Reading a minibinder's interface with a DUF952 domain-containing protein

Our target is a DUF952 domain-containing protein from the Terrabacteria group, possibly a single domain of it, and our starting design is a 65-residue minibinder. Every structure and binding effect here comes from computation, with nothing measured.

Target sequence: MSVATGPAADERVTYLHLVPEPVWRANQREEYFPEAFDREGFIHCTIGDAELIAAANRFYVEDPRSFLVLTLDPARITSPVTIEDPRSVFPHIFGPLNRDAVIGTRRMSRDAGGTFLSIEPAGPMEQ

Starting design: MARRERDPEEERELQELIERARAQLEENFRRRFPRSSERAERRYEAAAEAMVAYVVRRFDEGEWY

Co-folded model of the target and the binder:
């Protein structure tokens, strides 16, 4: 069960996490740590596709890698989560992400200049 | 632009936010790790440190991602 506040009263809310495809594919362990975890100590999430696309364009445009979008079930996340922003759309996970919290995988589309445009299905084998 | 000093009301608001966030974190941690262990304690301490640093920085900056 999620301990997050705000939209967490809606049990159907999911969290989204943006990860470079090579990082996700290299991680086969039960616990996932993003690249910035050693520096930051948490995992960035958003609620809603629009928030993730906006964050991607603010913070990740200069990273040329392909990005996946992990869809997370908050009830399955075992590390502590807080939502402290005024709009309650930026959950942060303060520990590793257990892989069984990932209930879906999608892909960011980008234009030739690197702008993130939309979140697309990743295909059956990449769930 | 350099970070400005917080006035007393802002400082009070920040400390209240930290206290609420710590309470959430501790409750979550005790529920998930009901038995104390060295590993659980280290994970809690790291999470709390990261959470406080995040809240302080983002309160001052206004960017919450």
């Amino acid at each position: 069960m999620s301990v997050a506040t705000g939209p967490a009263a809606d049990e159907r809310v999911t969290y989204l996490h943006l990860v470079p495809e090579p990082v996700w594919r290299a991680n086969q362990r039960e616990e996932y740590f993003p690249e910035a975890f050693d520096r930051e100590g948490f995992i960035h999430c958003t609620i809603g596709d629009a928030e993730l696309i906006a964050a991607a364009n603010r913070f990740y445009v200069e990273d040329p890698r392909s990005f996946l979008v992990l869809t997370l079930d908050p009830a399955r996340i075992t590390s502590p989560v807080t939502i402290e922003d005024p709009r309650s759309v930026f959950p942060h996970i303060f520990g590793p992400l257990n892989r069984d919290a990932v209930i879906g995988t999608r892909r960011m589309s980008r234009d030739a200049g690197g702008t993130f445009l939309s979140i697309e299905p990743a295909g059956p084998m990449e769930q | 632009m350099a970070r400005r000093e917080r006035d007393p009301e802002e400082e009070r608001e920040l400390q209240e936010l930290i206290e609420r966030a710590r309470a959430q974190l501790e409750e979550n941690f005790r529920r998930r790790f009901p038995r104390s262990s060295e590993r659980a304690e280290r994970r809690y301490e790291a999470a709390a440190e990261a959470m406080v640093a995040y809240v302080v920085r983002r309160f001052d900056e206004g960017e919450w991602y």

The binder lays two helices and a short tail against the target. On the first helix, Leu25 rests on target Pro80, and Arg32 hydrogen-bonds to the backbone of target Ile77 and Thr78. On the second, Arg39 and Arg43 pair with target Glu31, while Ala47, Ala50 and Met51 gather around target Phe94, and Tyr54 meets target Phe42 and His92. The tail ends in Glu63, Trp64 and Tyr65, near target Phe59 and Phe90. We compare each design with the baseline, the best one so far.

Would Leu17Tyr, Ala21Asp and Tyr65Val together hurt how this binder sticks? Yes, they are predicted to hurt badly, and no reliable bound arrangement emerges. Leu17 and Ala21, on the first helix, only graze target Glu84. Tyr65, however, nestles among target His44, Thr46, Ala55, Phe59, Tyr60 and Phe90 and hydrogen-bonds to Tyr60. Valine has neither that reach nor a hydroxyl, making it the likeliest culprit of the three.

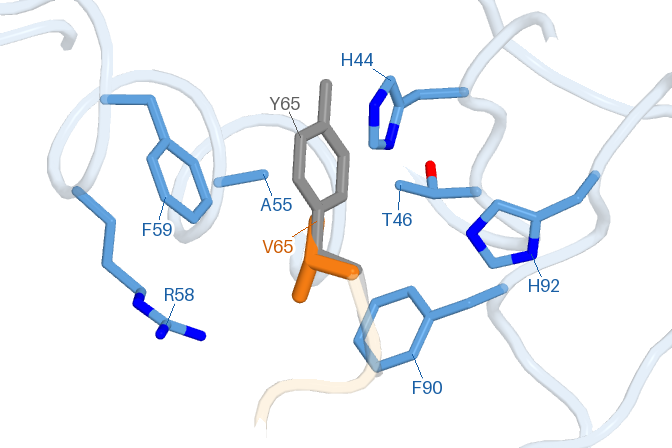
Tyr65Val near target His44, Phe59 and Phe90, with the old side chain gray, the new one orange and target residues blue. Dashes in these pictures mark polar contacts in a single prediction; the text goes by what most predictions agree on, which may be fewer bonds.

What's the verdict on Ala50Gly? Unfavorable: weaker predicted binding. Alanine's methyl group fits against target Gly41 and Phe94, whereas glycine hardly reaches Phe94. Glycine also tends to loosen helices, which may add to the cost.

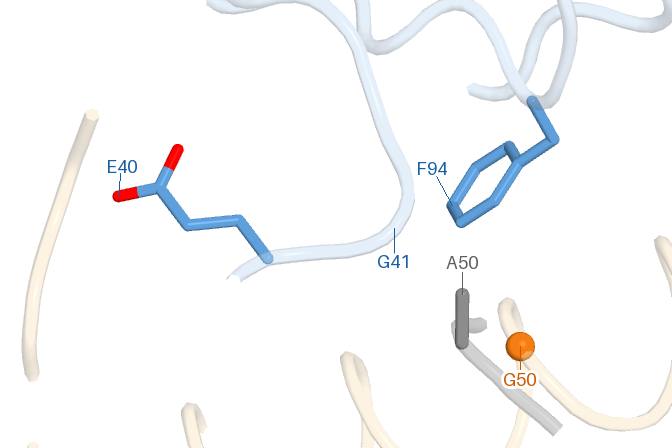
Ala50Gly beside target Gly41 and Phe94.

What would you expect Ala47Arg to do to binding? Probably weaken it. Arginine trades alanine's snug contact with target Phe94 for a hydrogen bond to that residue's backbone, and the binder's salt bridges to target Glu31 disappear. A long, charged side chain seems to fit poorly here.

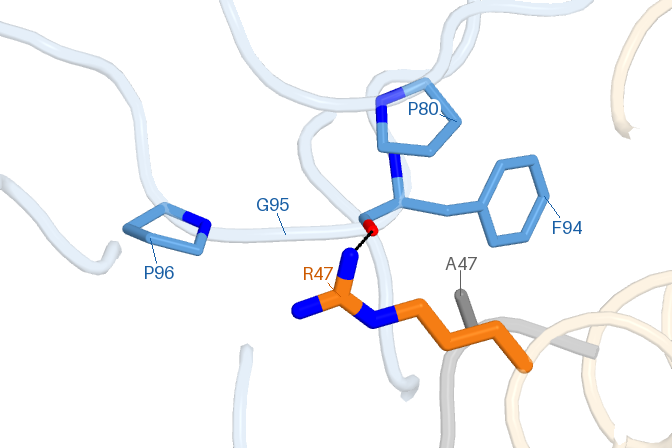
Ala47Arg beside target Phe94 and Pro96.

Does Tyr54His leave binding better or worse? Neither; the prediction is about equal. Histidine keeps a ring against target Phe42 and His92 and adds a hydrogen bond to the latter. The Glu31 bridges vanish here too, so their loss alone probably does not explain the previous result. We keep tyrosine.

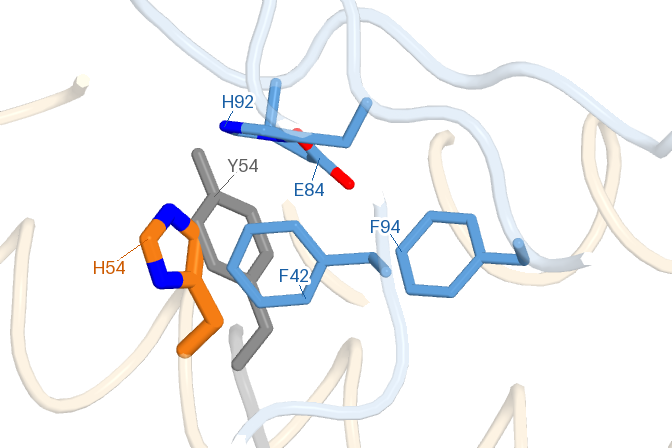
Tyr54His beside target Phe42 and His92.

Do Phe29Leu, Ala47Lys and Tyr65Leu together favor or disfavor binding? They strongly disfavor it in the prediction, leaving no trustworthy placement of the binder. Phe29 only brushes target Pro80, but the other substitutions put a long, charged residue beside target Phe94 and remove the tail's tyrosine ring. Either could be responsible.

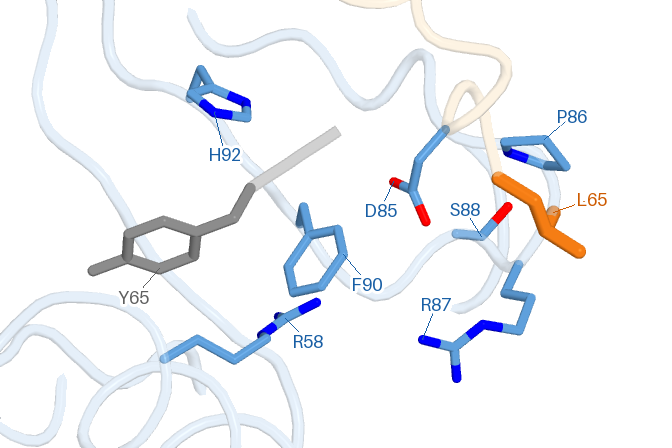
Tyr65Leu, with the variant laid onto the earlier design's pose, near target Arg58, Phe90 and His92.

Would Asn28His, on the first helix, hurt binding? No, it should help, actually. Asparagine only skims target Val3, Ser79 and Pro80. Histidine settles against Ser79 and Pro80 and hydrogen-bonds to the backbone of target Thr78. That closer fit apparently outweighs hydrogen bonds lost by binder Arg32 and Tyr65, and this design becomes the baseline.

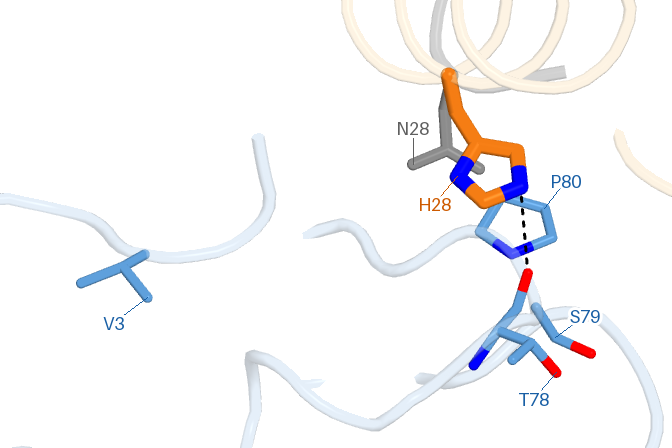
Asn28His beside target Thr78, Ser79 and Pro80.

What's the verdict on Phe29Tyr, Val55Leu and Arg58Val together? Favorable: stronger predicted binding. Tyr29 lies on target Pro80, as phenylalanine does in the baseline. On the second helix, Leu55 reaches target Glu84, which valine only grazes, and Val58 gives up arginine's faint touch on target His44. In the tail, Tyr65 regains its bond to target Tyr60, and Trp64 gains a backbone hydrogen bond to target His92. We cannot credit any one substitution, and all three go forward.

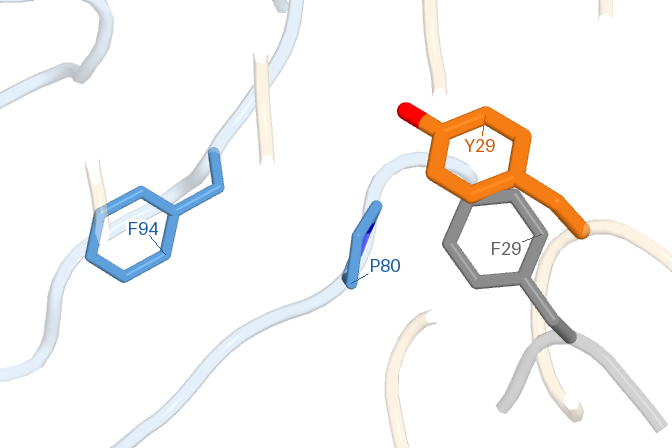
Phe29Tyr beside target Pro80 and Phe94.

What would you expect from Tyr54Asn? Probably weaker binding. In this baseline, tyrosine touches target Phe42, His92 and Phe94. Asparagine keeps Phe42 and hydrogen-bonds to His92, but covers less of this aromatic patch. Histidine makes a bond to His92 as well and is tolerated, so the ring seems to be what counts.

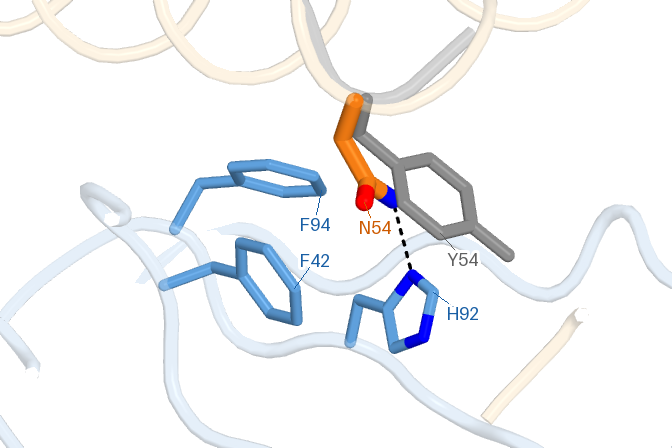
Tyr54Asn beside target Phe42, His92 and Phe94.

Is binding better or worse with Glu38Pro? Neither; it is predicted to be about equal. Neither residue makes a lasting contact with the target. Proline often disrupts helices but may be tolerated this near the start of the second one. The baseline stands.

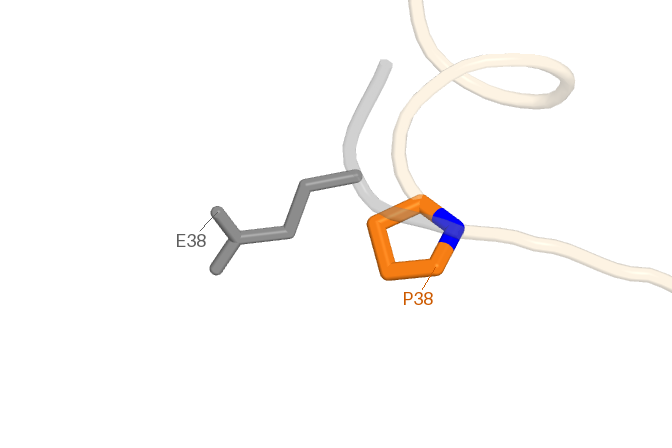
Glu38Pro, with no target residue close enough to be drawn.

Does Leu25Ile favor or disfavor binding? It is computed to favor it. Both side chains rest on target Pro80, so the contacts do not explain the gain. Perhaps isoleucine, branching closer to the backbone, fits the proline ring more closely. Ile25 joins the baseline.

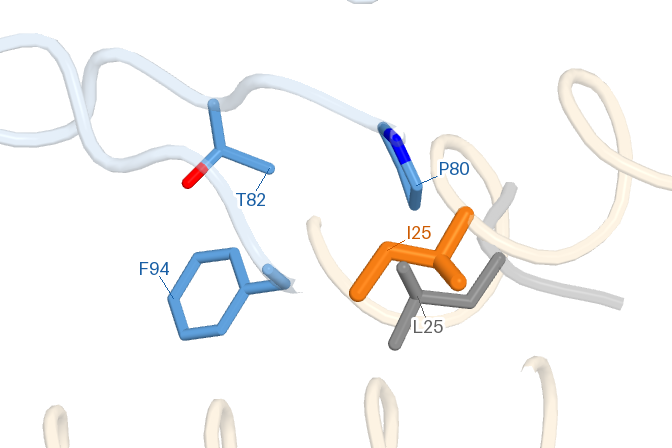
Leu25Ile beside target Pro80, Thr82 and Phe94.

Would Glu63Asp hurt binding? No, likely no real effect. The shorter aspartate loses touch with target Phe59 but keeps the salt bridge to target Arg58, suggesting that charge matters more than length at this tail position. Glutamate stays.

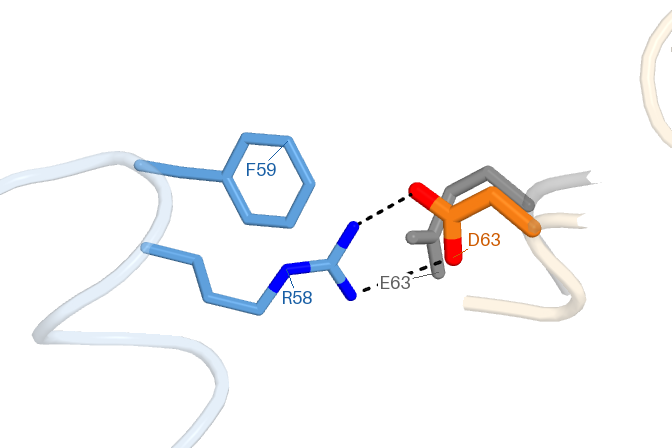
Glu63Asp beside target Arg58 and Phe59.

What's the verdict on Leu55Met? Unfavorable: binding is predicted to weaken. Both residues lean on target Glu84, so the contacts offer no clear reason. Methionine's more flexible chain may simply cost more to hold in place.

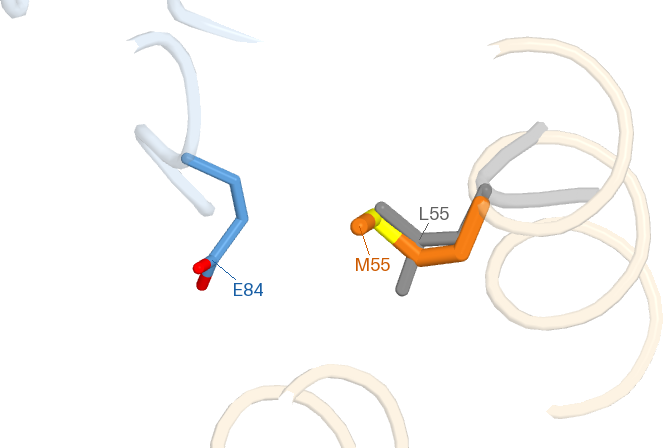
Leu55Met beside target Glu84.

And what would you expect Ile25Met to do? Probably weaken binding. Methionine retains isoleucine's contact with target Pro80 and even extends to target Phe94. Touching more does not guarantee a better prediction; with isoleucine ahead of both leucine and methionine, we can infer that a compact shape suits this spot.

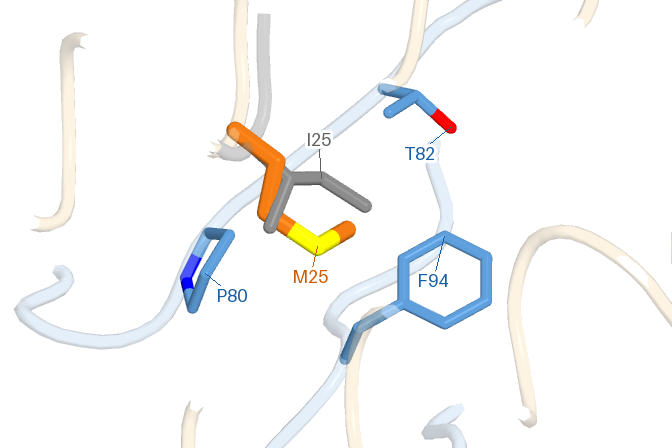
Ile25Met beside target Pro80 and Phe94.

Do Tyr54His, Arg57Gln and Tyr65Val together leave binding better or worse? Far worse, by prediction. His54 touches target Phe42 and Phe94 but leaves His92, and Gln57 loses arginine's salt bridge to target Glu40. Val65 keeps only target Phe59 and Phe90 from tyrosine's many neighbors, and the bond to target Tyr60 goes. Since Tyr54His alone is neutral in an earlier baseline, suspicion falls on the other two.

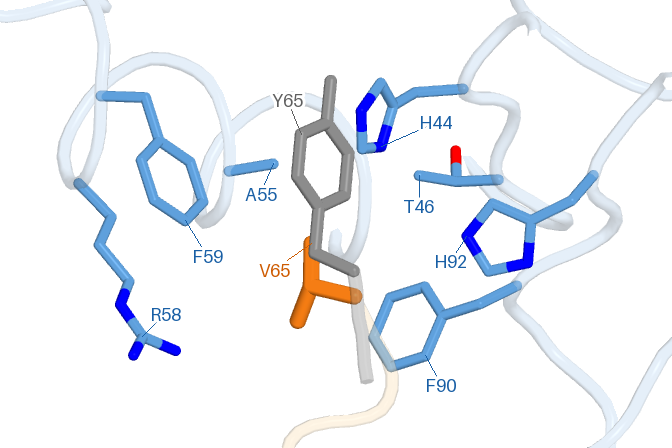
Tyr65Val near target His44, Thr46, Phe59 and Phe90.

Does His28Gln favor or disfavor binding? In the prediction it does neither. Glutamine loses target Ser79 but stays on Pro80, and the backbone hydrogen bond moves from target Thr78 to Val81. Either bond seems to serve, provided the side chain also lies against this loop. Histidine remains.

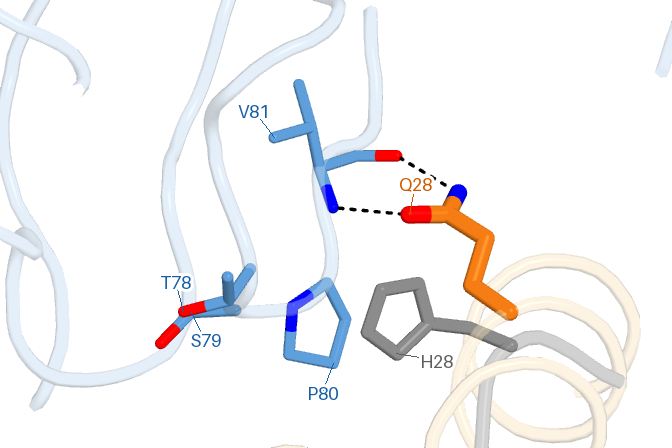
His28Gln beside target Thr78, Pro80 and Val81.

Would Ala21Glu hurt binding? No, little change is expected. Where alanine scarcely reaches target Glu84, glutamate contacts both it and target Thr82. However, two negative charges now sit close together, and binder Leu55 loses its contact with Glu84. Gains and costs may cancel, and we keep alanine.

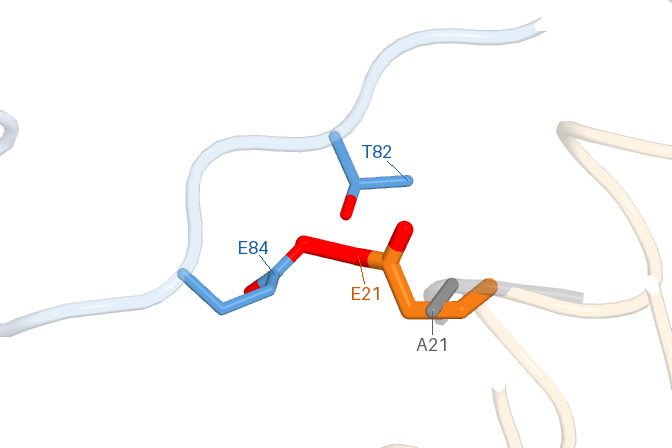
Ala21Glu beside target Thr82 and Glu84.

What's the verdict on Trp64Leu? Very unfavorable: much weaker predicted binding. Tryptophan's broad double ring spans target Glu84, Asp85, Pro86 and Phe90, while leucine makes only glancing contacts. Its backbone bond to target His92 goes, as does binder Glu63's bridge to target Arg58. New hydrogen bonds from binder Tyr54 and Tyr65 to His92 do not compensate. This single substitution points to the tryptophan as an anchor.

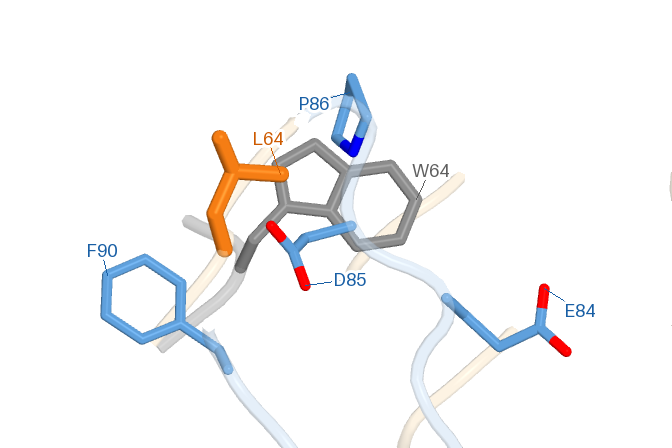
Trp64Leu beside target Glu84, Asp85, Pro86 and Phe90.

What would you expect from Arg32Tyr, Met51Arg and Tyr65Ile together? Probably much weaker binding. Tyr32 loses arginine's hydrogen bond to the backbone of target Ile77. Arg51 stays on target Phe94, adding contact with Thr82 and a salt bridge to Glu84. Ile65 keeps target Ala55, Phe59 and Phe90 but loses His44, Thr46 and Tyr60, and neighboring binder Trp64 slips off Phe90. The loosened tail is a plausible cause, though we cannot separate the three substitutions.

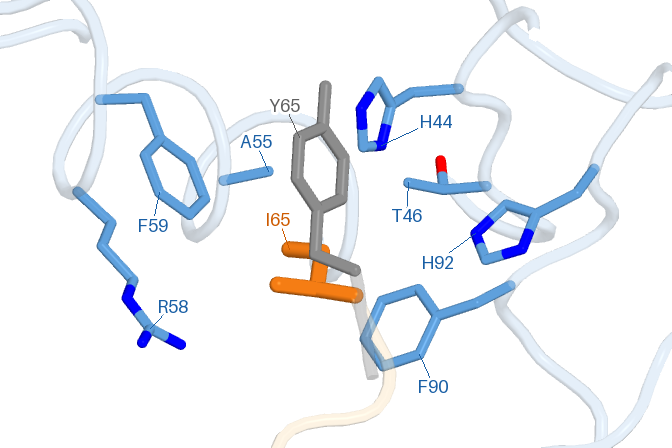
Tyr65Ile near target His44, Ala55, Phe59 and Phe90.

Does Leu55Lys leave binding better or worse? The prediction is far worse. Lysine replaces leucine's close contact with target Glu84 with a salt bridge, which looks attractive on paper. But a charge must shed water to enter an interface, and the bridge may not repay that cost. Like methionine, lysine is also longer and more flexible than leucine.

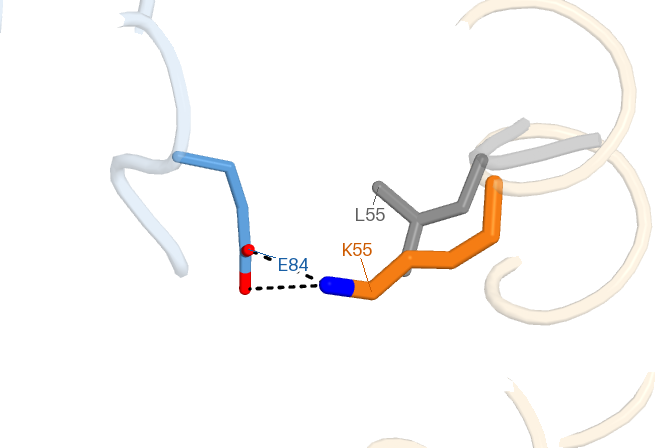
Leu55Lys beside target Glu84.

The best design overall therefore carries Leu25Ile, Asn28His, Phe29Tyr, Val55Leu and Arg58Val. Its modelled interface is confident, and it is predicted to bind far better than the starting design.

Final design: MARRERDPEEERELQELIERARAQIEEHYRRRFPRSSERAERRYEAAAEAMVAYLVRVFDEGEWY

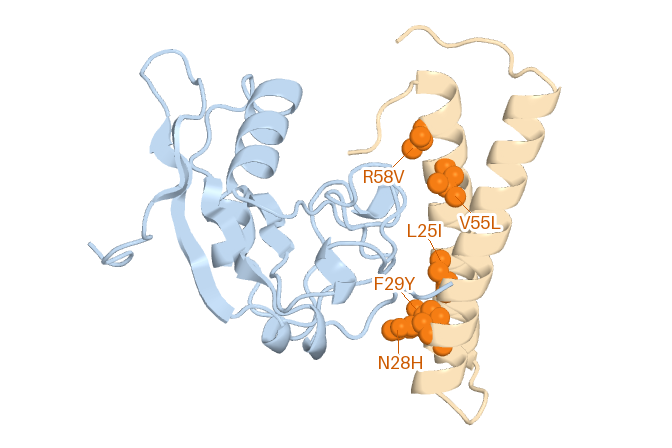
The whole final complex, with the target pale blue, the binder pale orange and the side chains that differ from the start as orange spheres.

So what does this target want from a binder? The predictions favor large aromatic residues in the tail: Trp64 across target Glu84 to Pro86 and Phe90, and Tyr65 among target His44, Phe59 and Tyr60. Every design lacking Tyr65 fares far worse, although each carries other substitutions too. Beside them, either acidic residue at binder position 63 can pair with target Arg58.

Along the second helix, the predictions favor alanines at 47 and 50 against target Phe94, a ring at 54 against target Phe42 and His92, and leucine at 55 against target Glu84. Along the first, they favor isoleucine at 25 on target Pro80, and histidine or glutamine at 28 to lie against that loop and bond to its backbone. They argue against shrinking the aromatic residues, against glycine at 50, against methionine at 25 or 55, and against trading close nonpolar contact at 47 or 55 for a long, charged side chain, even one that gains a hydrogen bond or salt bridge.